# Side-chain changes in a minibinder against bacteriohemerythrin

The surface of bacteriohemerythrin covered by the binder was largely helical, with aromatic and aliphatic side chains set among serines and glutamines and bordered by mostly acidic residues. The target came from a Gammaproteobacteria bacterium, and the 79-residue minibinder met it with two helices and the loop between them.

Target sequence: MERVVWDEGRFSVGDAIMDSQHSSIIYMINDLVSATEDSAEQEVRFALSSLNQYAVSHLLTEEELLKDRGYPELESHKVLHREYSEKISQFMSEQIIDKGTVLTFLVNWWSQHILVEDMAYKEFIRNK

Starting binder sequence: QERERLSDERRERMYIKFIFHMFKDIIIILVKAAAYTNDPNPDDPPDPKRTIKFLFRAIRSFLRMLREFFRFLRRRRRR

Structure prediction before any mutation:
Amino acid sequence: MERVVWDEGRFSVGDAIMDSQHSSIIYMINDLVSATEDSAEQEVRFALSSLNQYAVSHLLTEEELLKDRGYPELESHKVLHREYSEKISQFMSEQIIDKGTVLTFLVNWWSQHILVEDMAYKEFIRNK
Amino acid sequence: QERERLSDERRERMYIKFIFHMFKDIIIILVKAAAYTNDPNPDDPPDPKRTIKFLFRAIRSFLRMLREFFRFLRRRRRR
């Protein structure tokens, strides 16, 4: 399973709080990648639930920052956050969580979201 | 028994890491607020309402995870 390598030069969105929270999420995902395969299904559920608690808090904080700054694409950005939350809920509703599928989703979603979608607001919040 | 002990140890370490990240959020918010206070001519003046909201959210997350951790430790002792 591939790990995401945090690099401030690549990942910074120009806000110290957002960058710190983004790095924490990447670290948490990498920890989940490192967990053993014989980790009981409940251990996978615990890790995903705990990561999701942190992620939801971060996404709300980000939306509030963007709202306060008047980011024009806020509503479309919130749609992406809602789709993420719905996908996580879908994983958590399954009788057996497939660790490989969940990790692939987390790695791809957070990498793309930060590097593309969040990066789009970097210049806007920096200039305001 | 040994497998259960190792699983409990892994979960304990995960709680500690999550608590650390939530505590770090509190510290970063306070440091950013203090930096604005020490800047006589800030380019981006602080928004106290936003700062307070972020701080309370971070504290609530920290306390929630801490309570879950203590609940986990109590259940572990009962085994």
């Amino acid at each position: 399973m591939e790990r995401v390598v945090w690099d401030e030069g690549r990942f910074s969105v120009g806000d110290a709080i957002m960058d710190s929270q983004h790095s924490s999420i990447i670290y948490m995902i990498n920890d989940l990648v490192s967990a053993t395969e014989d980790s009981a299904e409940q251990e996978v559920r615990f890790a995903l639930s705990s990561l999701n608690q942190y992620a939801v808090s971060h996404l709300l904080t980000e939306e509030e920052l963007l709202k306060d700054r008047g980011y024009p694409e806020l509503e479309s950005h919130k749609v992406l956050h809602r789709e993420y939350s719905e996908k996580i809920s879908q994983f958590m509703s399954e009788q057996i969580i497939d660790k490989g599928t969940v990790l692939t989703f987390l790695v791809n979603w957070w990498s793309q979201h930060i590097l593309v979608e969040d990066m789009a607001y970097k210049e806007f919040i920096r200039n305001k | 028994q040994e497998r259960e002990r190792l699983s409990d140890e892994r979960r304990e370490r995960m709680y500690i890491k999550f608590i650390f990240h939530m505590f770090k959020d509190i510290i970063i918010i306070l440091v950013k607020a203090a930096a604005y206070t020490n800047d006589p001519n800030p380019d981006d003046p602080p928004d106290p309402k936003r700062t307070i909201k972020f701080l309370f959210r971070a504290i609530r997350s920290f306390l929630r995870m801490l309570r879950e951790f203590f609940r986990f430790l109590r259940r572990r002792r009962r085994r």

All structures and binding outcomes were computational predictions, not measurements. Each step made one mutation in the baseline, the best design up to that point, and was compared with it.

## 1. D25E

With D25E, the predicted complex seemed far more loosely bound. Asp25, in the binder's first helix, had rested against target Gln21 and Tyr54 and hydrogen-bonded to both. Glutamate kept Gln21 but bonded to target Ser20 in place of Tyr54, while binder Lys24 lost its bonds to that serine. Since the charge was unchanged, the extra methylene probably disrupted a closely spaced polar network. Asp25 was retained.

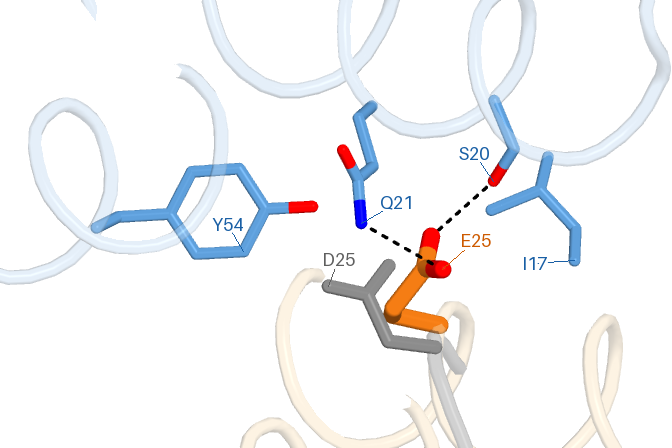
D25E beside target Ile17, Ser20, Gln21 and Tyr54, with the old side chain gray, the new one orange and target residues blue. These views use one predicted model apiece and draw its polar contacts as dashes; the description keeps to bonds found in a majority of the models.

## 2. K24E

With K24E in place, the binder was expected to bind far worse. Lys24, in the first helix, had hydrogen-bonded to target Ser20 and Ser24, including the backbone of Ser20, whereas glutamate only grazed Ser24. A carboxylate cannot donate hydrogen bonds as lysine does, which may explain the loss, and the mutation was discarded.

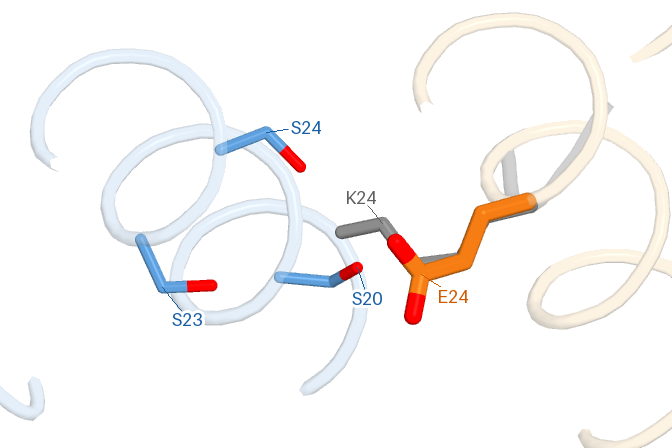
K24E with target Ser20, Ser23 and Ser24.

## 3. F18Y

F18Y left the binder's predicted potency about the same. Either ring at this first-helix position lay against target Met28, Phe46 and Ser50. The site apparently accommodated the added hydroxyl without offering it a hydrogen bond, and the baseline kept Phe18.

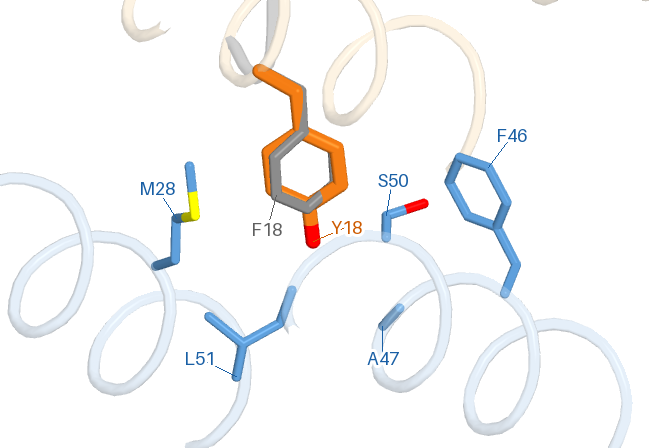
F18Y among target Met28, Phe46, Ala47, Ser50 and Leu51.

## 4. R64N

With R64N, the modelled complex seemed about as tightly bound as before. Arg64, in the second helix, had only brushed target Gln53, and asparagine made no lasting contact. Binder Glu68 gained a hydrogen bond to Gln53 without evident benefit, and the mutation was not adopted.

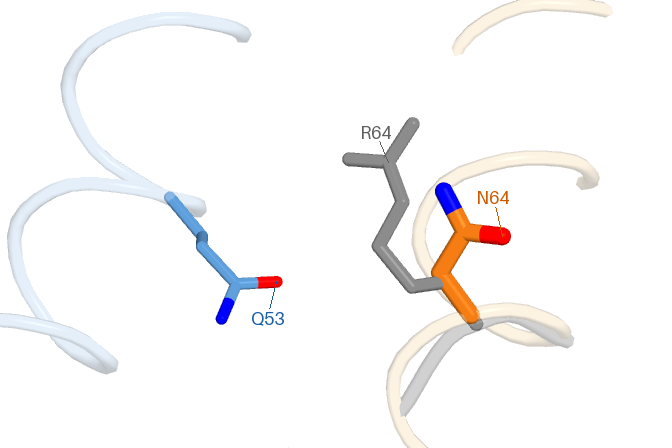
R64N near target Gln53.

## 5. K32F

Carrying K32F, the binder was predicted to bind about equally well. Lys32, in the first helix, had formed a salt bridge with target Asp15 and leaned on Ile17; phenylalanine met target Ala16 instead. Either the new nonpolar contact offset the losses or the position contributed little. The baseline was unchanged.

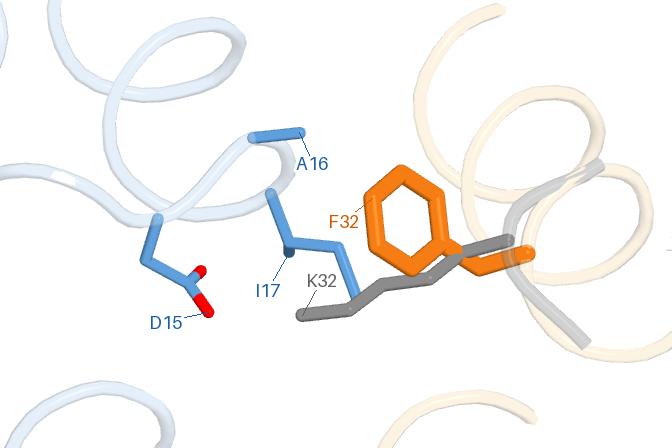
K32F with target Asp15, Ala16 and Ile17.

## 6. R10T

R10T rendered the binder neither more nor less potent in the prediction. Arg10, in the first helix, gave up its salt bridge to target Glu43, and the short threonine scarcely reached target Ala35. Binder Arg11 formed a bridge to Glu43 in its place, which may have compensated. Threonine was not carried forward.

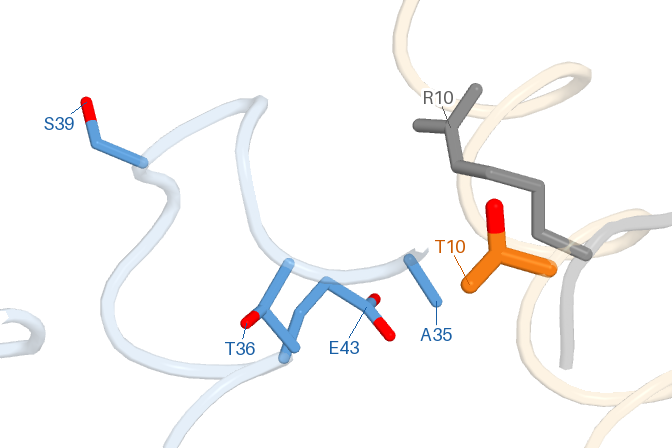
R10T near target Ala35, Thr36, Ser39 and Glu43.

## 7. R10Y

With R10Y, the computed complex seemed more tightly bound. Tyrosine also surrendered the salt bridge, but it settled against target Ala35 and Glu43. Binder Met14 and Lys17 gained close contact with target Asp31, although Met14 left target Ala47. As threonine had removed the same charge without benefit, the gain probably came from the broader surface of the ring. R10Y entered the baseline.

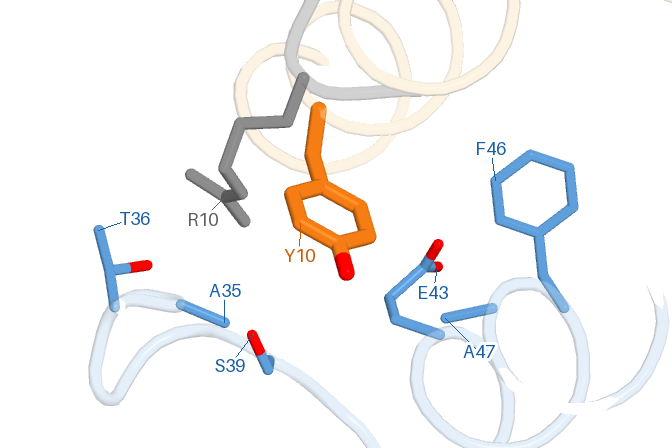
R10Y with target Ala35, Thr36, Ser39, Glu43, Phe46 and Ala47.

## 8. K32Y

With K32Y in place, predicted binding was about the same. The salt bridge to target Asp15 disappeared, and tyrosine made only glancing contact with target Ile17. Both aromatic replacements had thus shed the bridge at no clear cost, suggesting that it was dispensable. With nothing gained, Lys32 stayed.

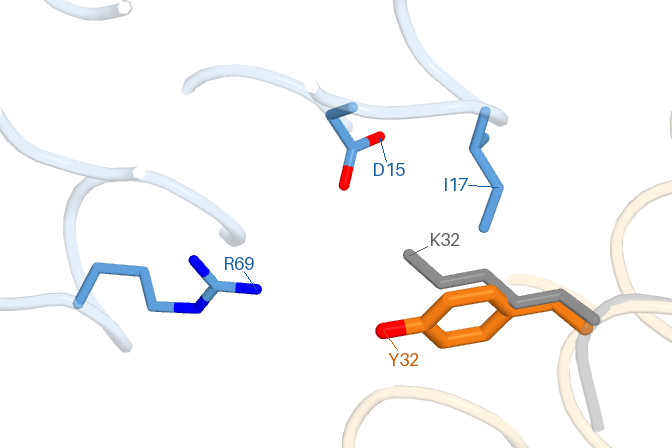
K32Y near target Asp15, Ile17 and Arg69.

## 9. R57K

R57K lowered the binder's predicted potency. Arg57, in the second helix, had stretched across target Ser57 and Leu60, hydrogen-bonded to Thr61 and paired with Glu64. Lysine preserved only the salt bridge to Glu64. Positive charge alone therefore seemed insufficient, perhaps because the longer reach and flat guanidinium group of arginine let it engage several neighbours at once. The mutation was rejected.

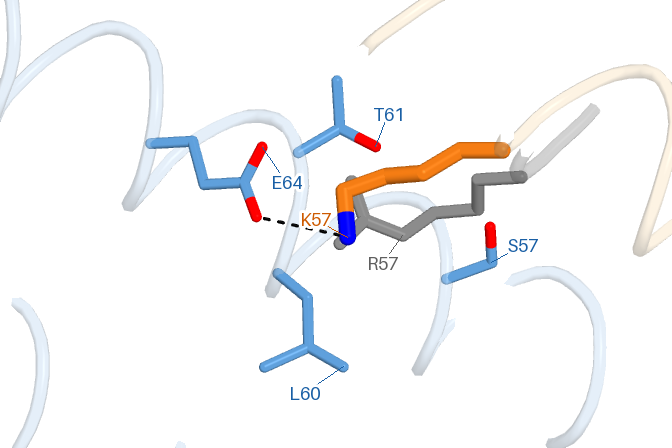
R57K against target Ser57, Leu60, Thr61 and Glu64.

## 10. F54Q

With F54Q, the modelled complex seemed about as firmly held. Phe54, in the second helix, had covered target Thr61 and Leu65, while glutamine reached only Thr61. Other contacts also lapsed, including that of binder Lys53 with target Glu64. The contacts did not explain why these losses were tolerated. Phe54 remained.

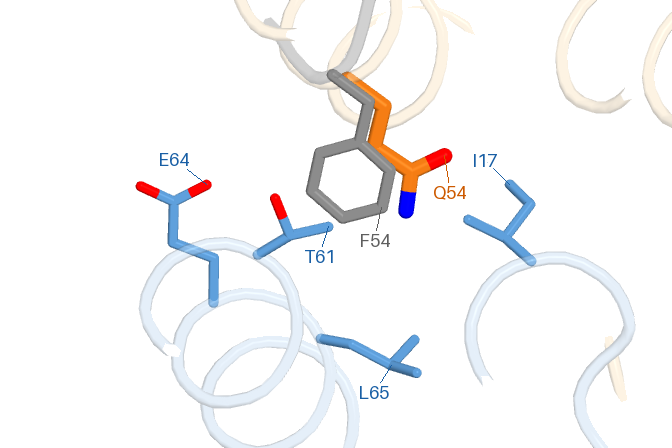
F54Q with target Ile17, Thr61, Glu64 and Leu65.

## 11. E68T

The E68T binder was expected to bind much as the baseline did. Glu68, in the second helix, had hydrogen-bonded to target Gln53, and the shorter threonine had no stable partner. Such a bond may be worth little where water can replace it. The mutation was set aside.

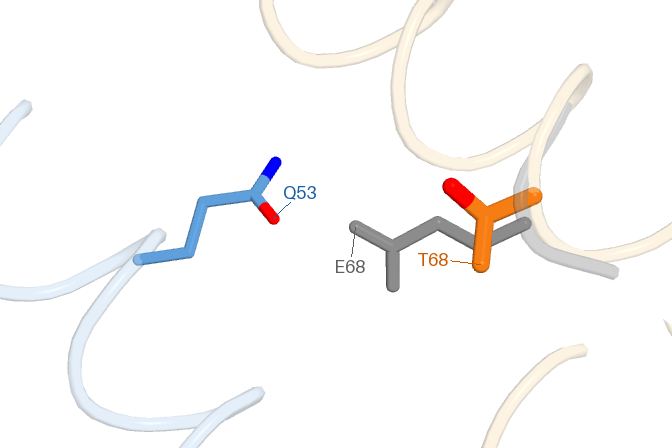
E68T beside target Gln53.

## 12. R11K

R11K made no clear difference to computed potency. Arg11, in the first helix, had lain against target Phe46 and formed a salt bridge with Glu43. Lysine lost the bridge but kept the Phe46 contact, and its aliphatic stem and positive charge were apparently an adequate substitute. The baseline kept arginine.

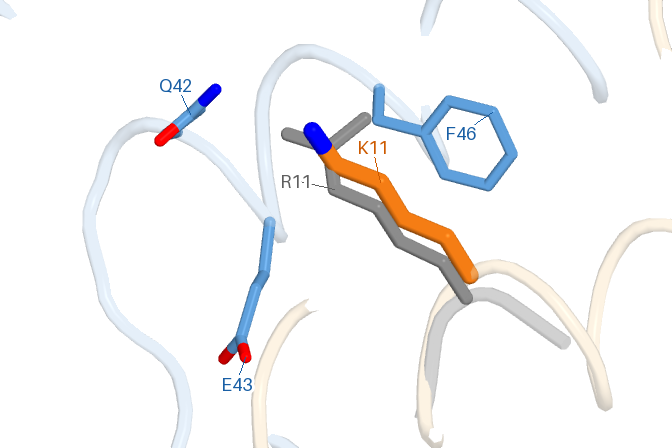
R11K with target Gln42, Glu43 and Phe46.

## 13. L6I

With L6I, the predicted complex seemed just as tightly bound. Neither leucine nor isoleucine, near the start of the first helix, touched the target consistently, so rearranging the branch presumably mattered little. Binder Met14 lost its contact with target Asp31 without apparent penalty. Leu6 was retained.

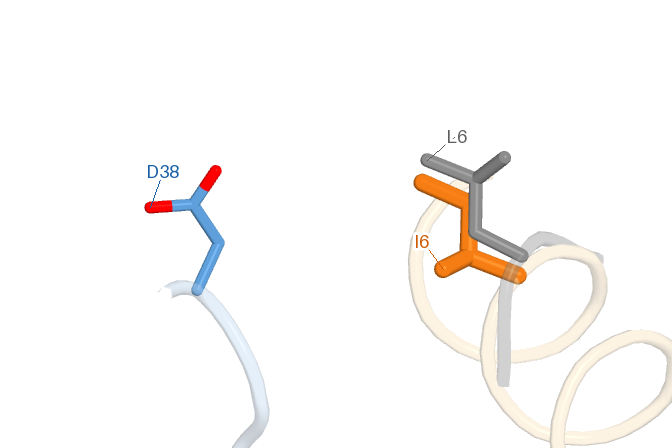
L6I near target Asp38.

## 14. H21F

With H21F in place, the binder was predicted to bind better. His21, in the first helix, had sat against target Ser24, Tyr27 and Met28, with a hydrogen bond to Ser24. Phenylalanine forfeited that bond but kept those neighbours and also reached target Tyr54. A larger, nonpolar ring probably suited this patch of tyrosine and methionine better than imidazole. Binder Tyr10 also shifted from target Ala35 to Ser39 and Ala40, which may have contributed. H21F joined R10Y in the baseline.

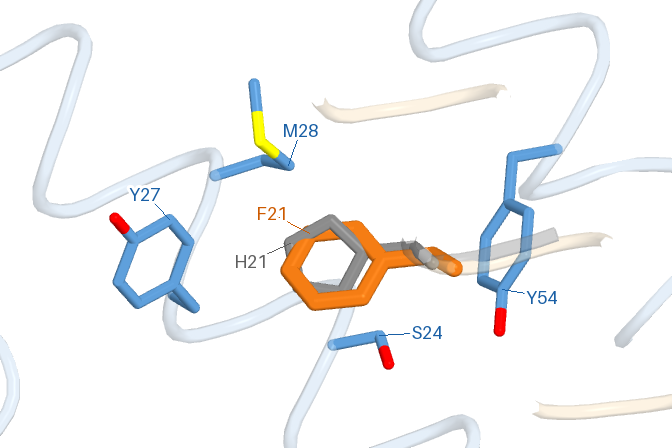
H21F among target Ser24, Tyr27, Met28 and Tyr54.

## 15. S61L

S61L rendered the modelled binder neither more nor less potent. Ser61, in the second helix, had hydrogen-bonded to target Ser57; leucine instead rested on target Gln53 and Tyr54. Binder Arg64 gained a hydrogen bond to Gln53 as binder Met65 lost contact with it. These exchanges seemed to cancel, and Ser61 stayed.

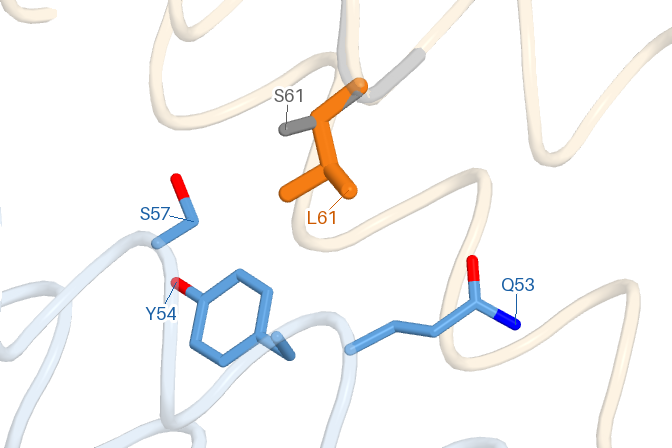
S61L with target Gln53, Tyr54 and Ser57.

## 16. R64E

With R64E, the computed complex seemed about as tightly bound. Glutamate lost the marginal contact that arginine had made with target Gln53. Because neither removing nor reversing the charge had a clear effect, binder position 64 probably lay outside the working interface. The baseline was unchanged.

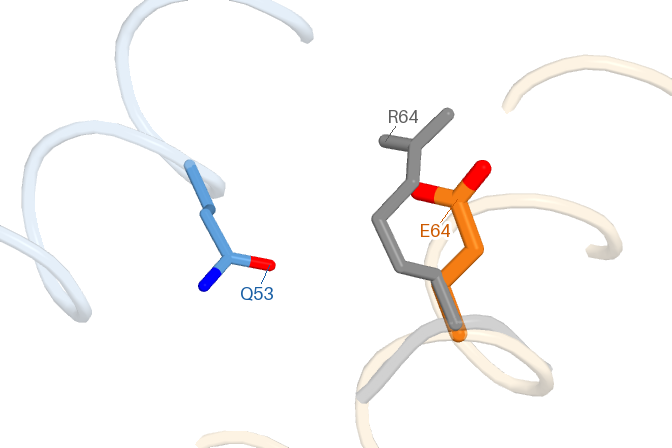
R64E near target Gln53.

## 17. R11E

Carrying R11E, the binder was expected to bind far worse. Glutamate still touched target Phe46 but no longer engaged Glu43. Binder Tyr10 also parted from target Ser39 and Ala40, and binder Arg13 lost its salt bridge to target Glu37. Lysine had lost the Glu43 bridge harmlessly on an earlier baseline, so the likelier cause was repulsion between the new carboxylate and this acidic stretch of the target. The mutation was discarded.

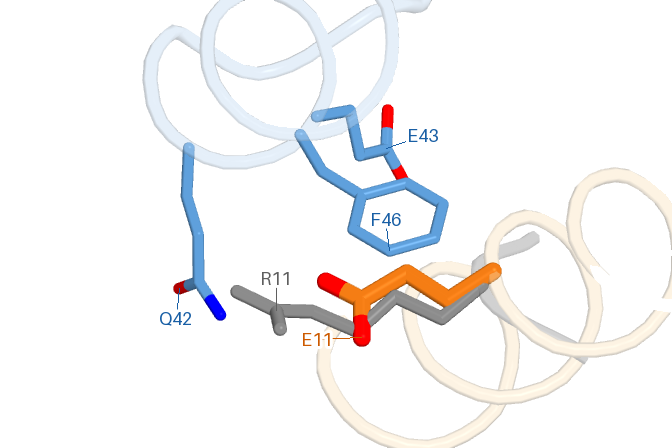
R11E beside target Gln42, Glu43 and Phe46.

## 18. M14Y

M14Y rendered the binder less potent in the prediction. Met14, in the first helix, had nestled among target Met28, Leu32, Phe46 and Ala47. Tyrosine kept all but Leu32, and binder Ser7 and Tyr10 lost contacts nearby. A rigid ring with a polar tip probably fitted this hydrophobic site less well than flexible methionine, which was retained.

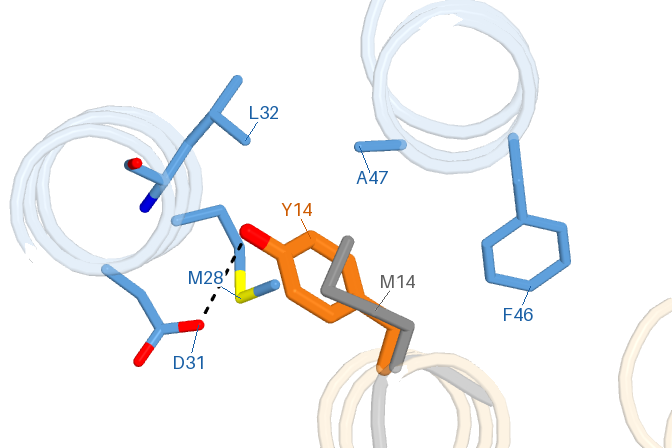
M14Y among target Met28, Asp31, Leu32, Phe46 and Ala47.

## 19. R3E

With R3E, the modelled complex seemed as tightly bound as before. Arg3, at the start of the first helix, had touched target Gln42, while glutamate found no regular partner. Unlike the charge reversal at binder position 11, this one was tolerated, perhaps because it lay at the periphery. It was not adopted.

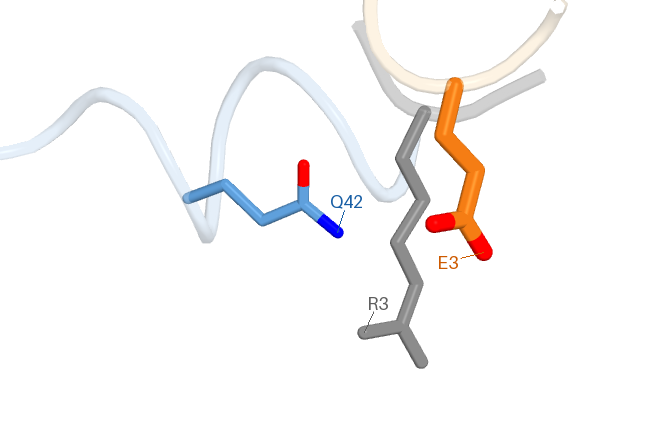
R3E near target Gln42.

## The final design

The best design was R10Y/H21F, which was predicted to bind better than the starting binder and had a confidently modelled interface.

Final binder sequence: QERERLSDEYRERMYIKFIFFMFKDIIIILVKAAAYTNDPNPDDPPDPKRTIKFLFRAIRSFLRMLREFFRFLRRRRRR

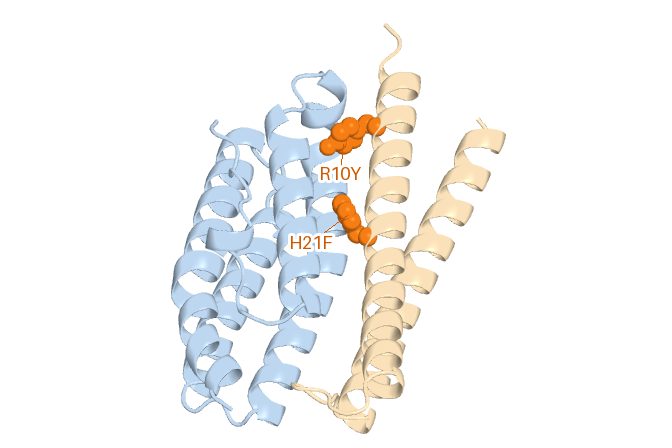
The final complex, with the target pale blue, the binder pale orange and the R10Y/H21F side chains as orange spheres.

## What the target wants from a binder

The predictions favored a hydrophobic face along the binder's first helix, spanning target Met28, Phe46 and Tyr54. Phenylalanine was preferred to histidine at binder position 21 and methionine to tyrosine at 14, while either phenylalanine or tyrosine served at 18. At position 10, a tyrosine lying against target Glu43 was preferred to an arginine paired with it.

Around that face, the predictions favored particular polar side chains on the binder: lysine at 24 to donate hydrogen bonds to the target's serines, the short aspartate at 25 to meet target Gln21 and Tyr54, and arginine at 57 to reach from target Ser57 to Glu64. Either arginine or lysine suited position 11. Binder positions 3, 6, 32, 54, 61, 64 and 68 tolerated the replacements tried, without gain.

The changes to avoid, according to the predictions, were glutamate at binder position 11 or 24, a bulky tyrosine at 14, and the seemingly conservative D25E and R57K, which preserved charge but altered reach and hydrogen bonding.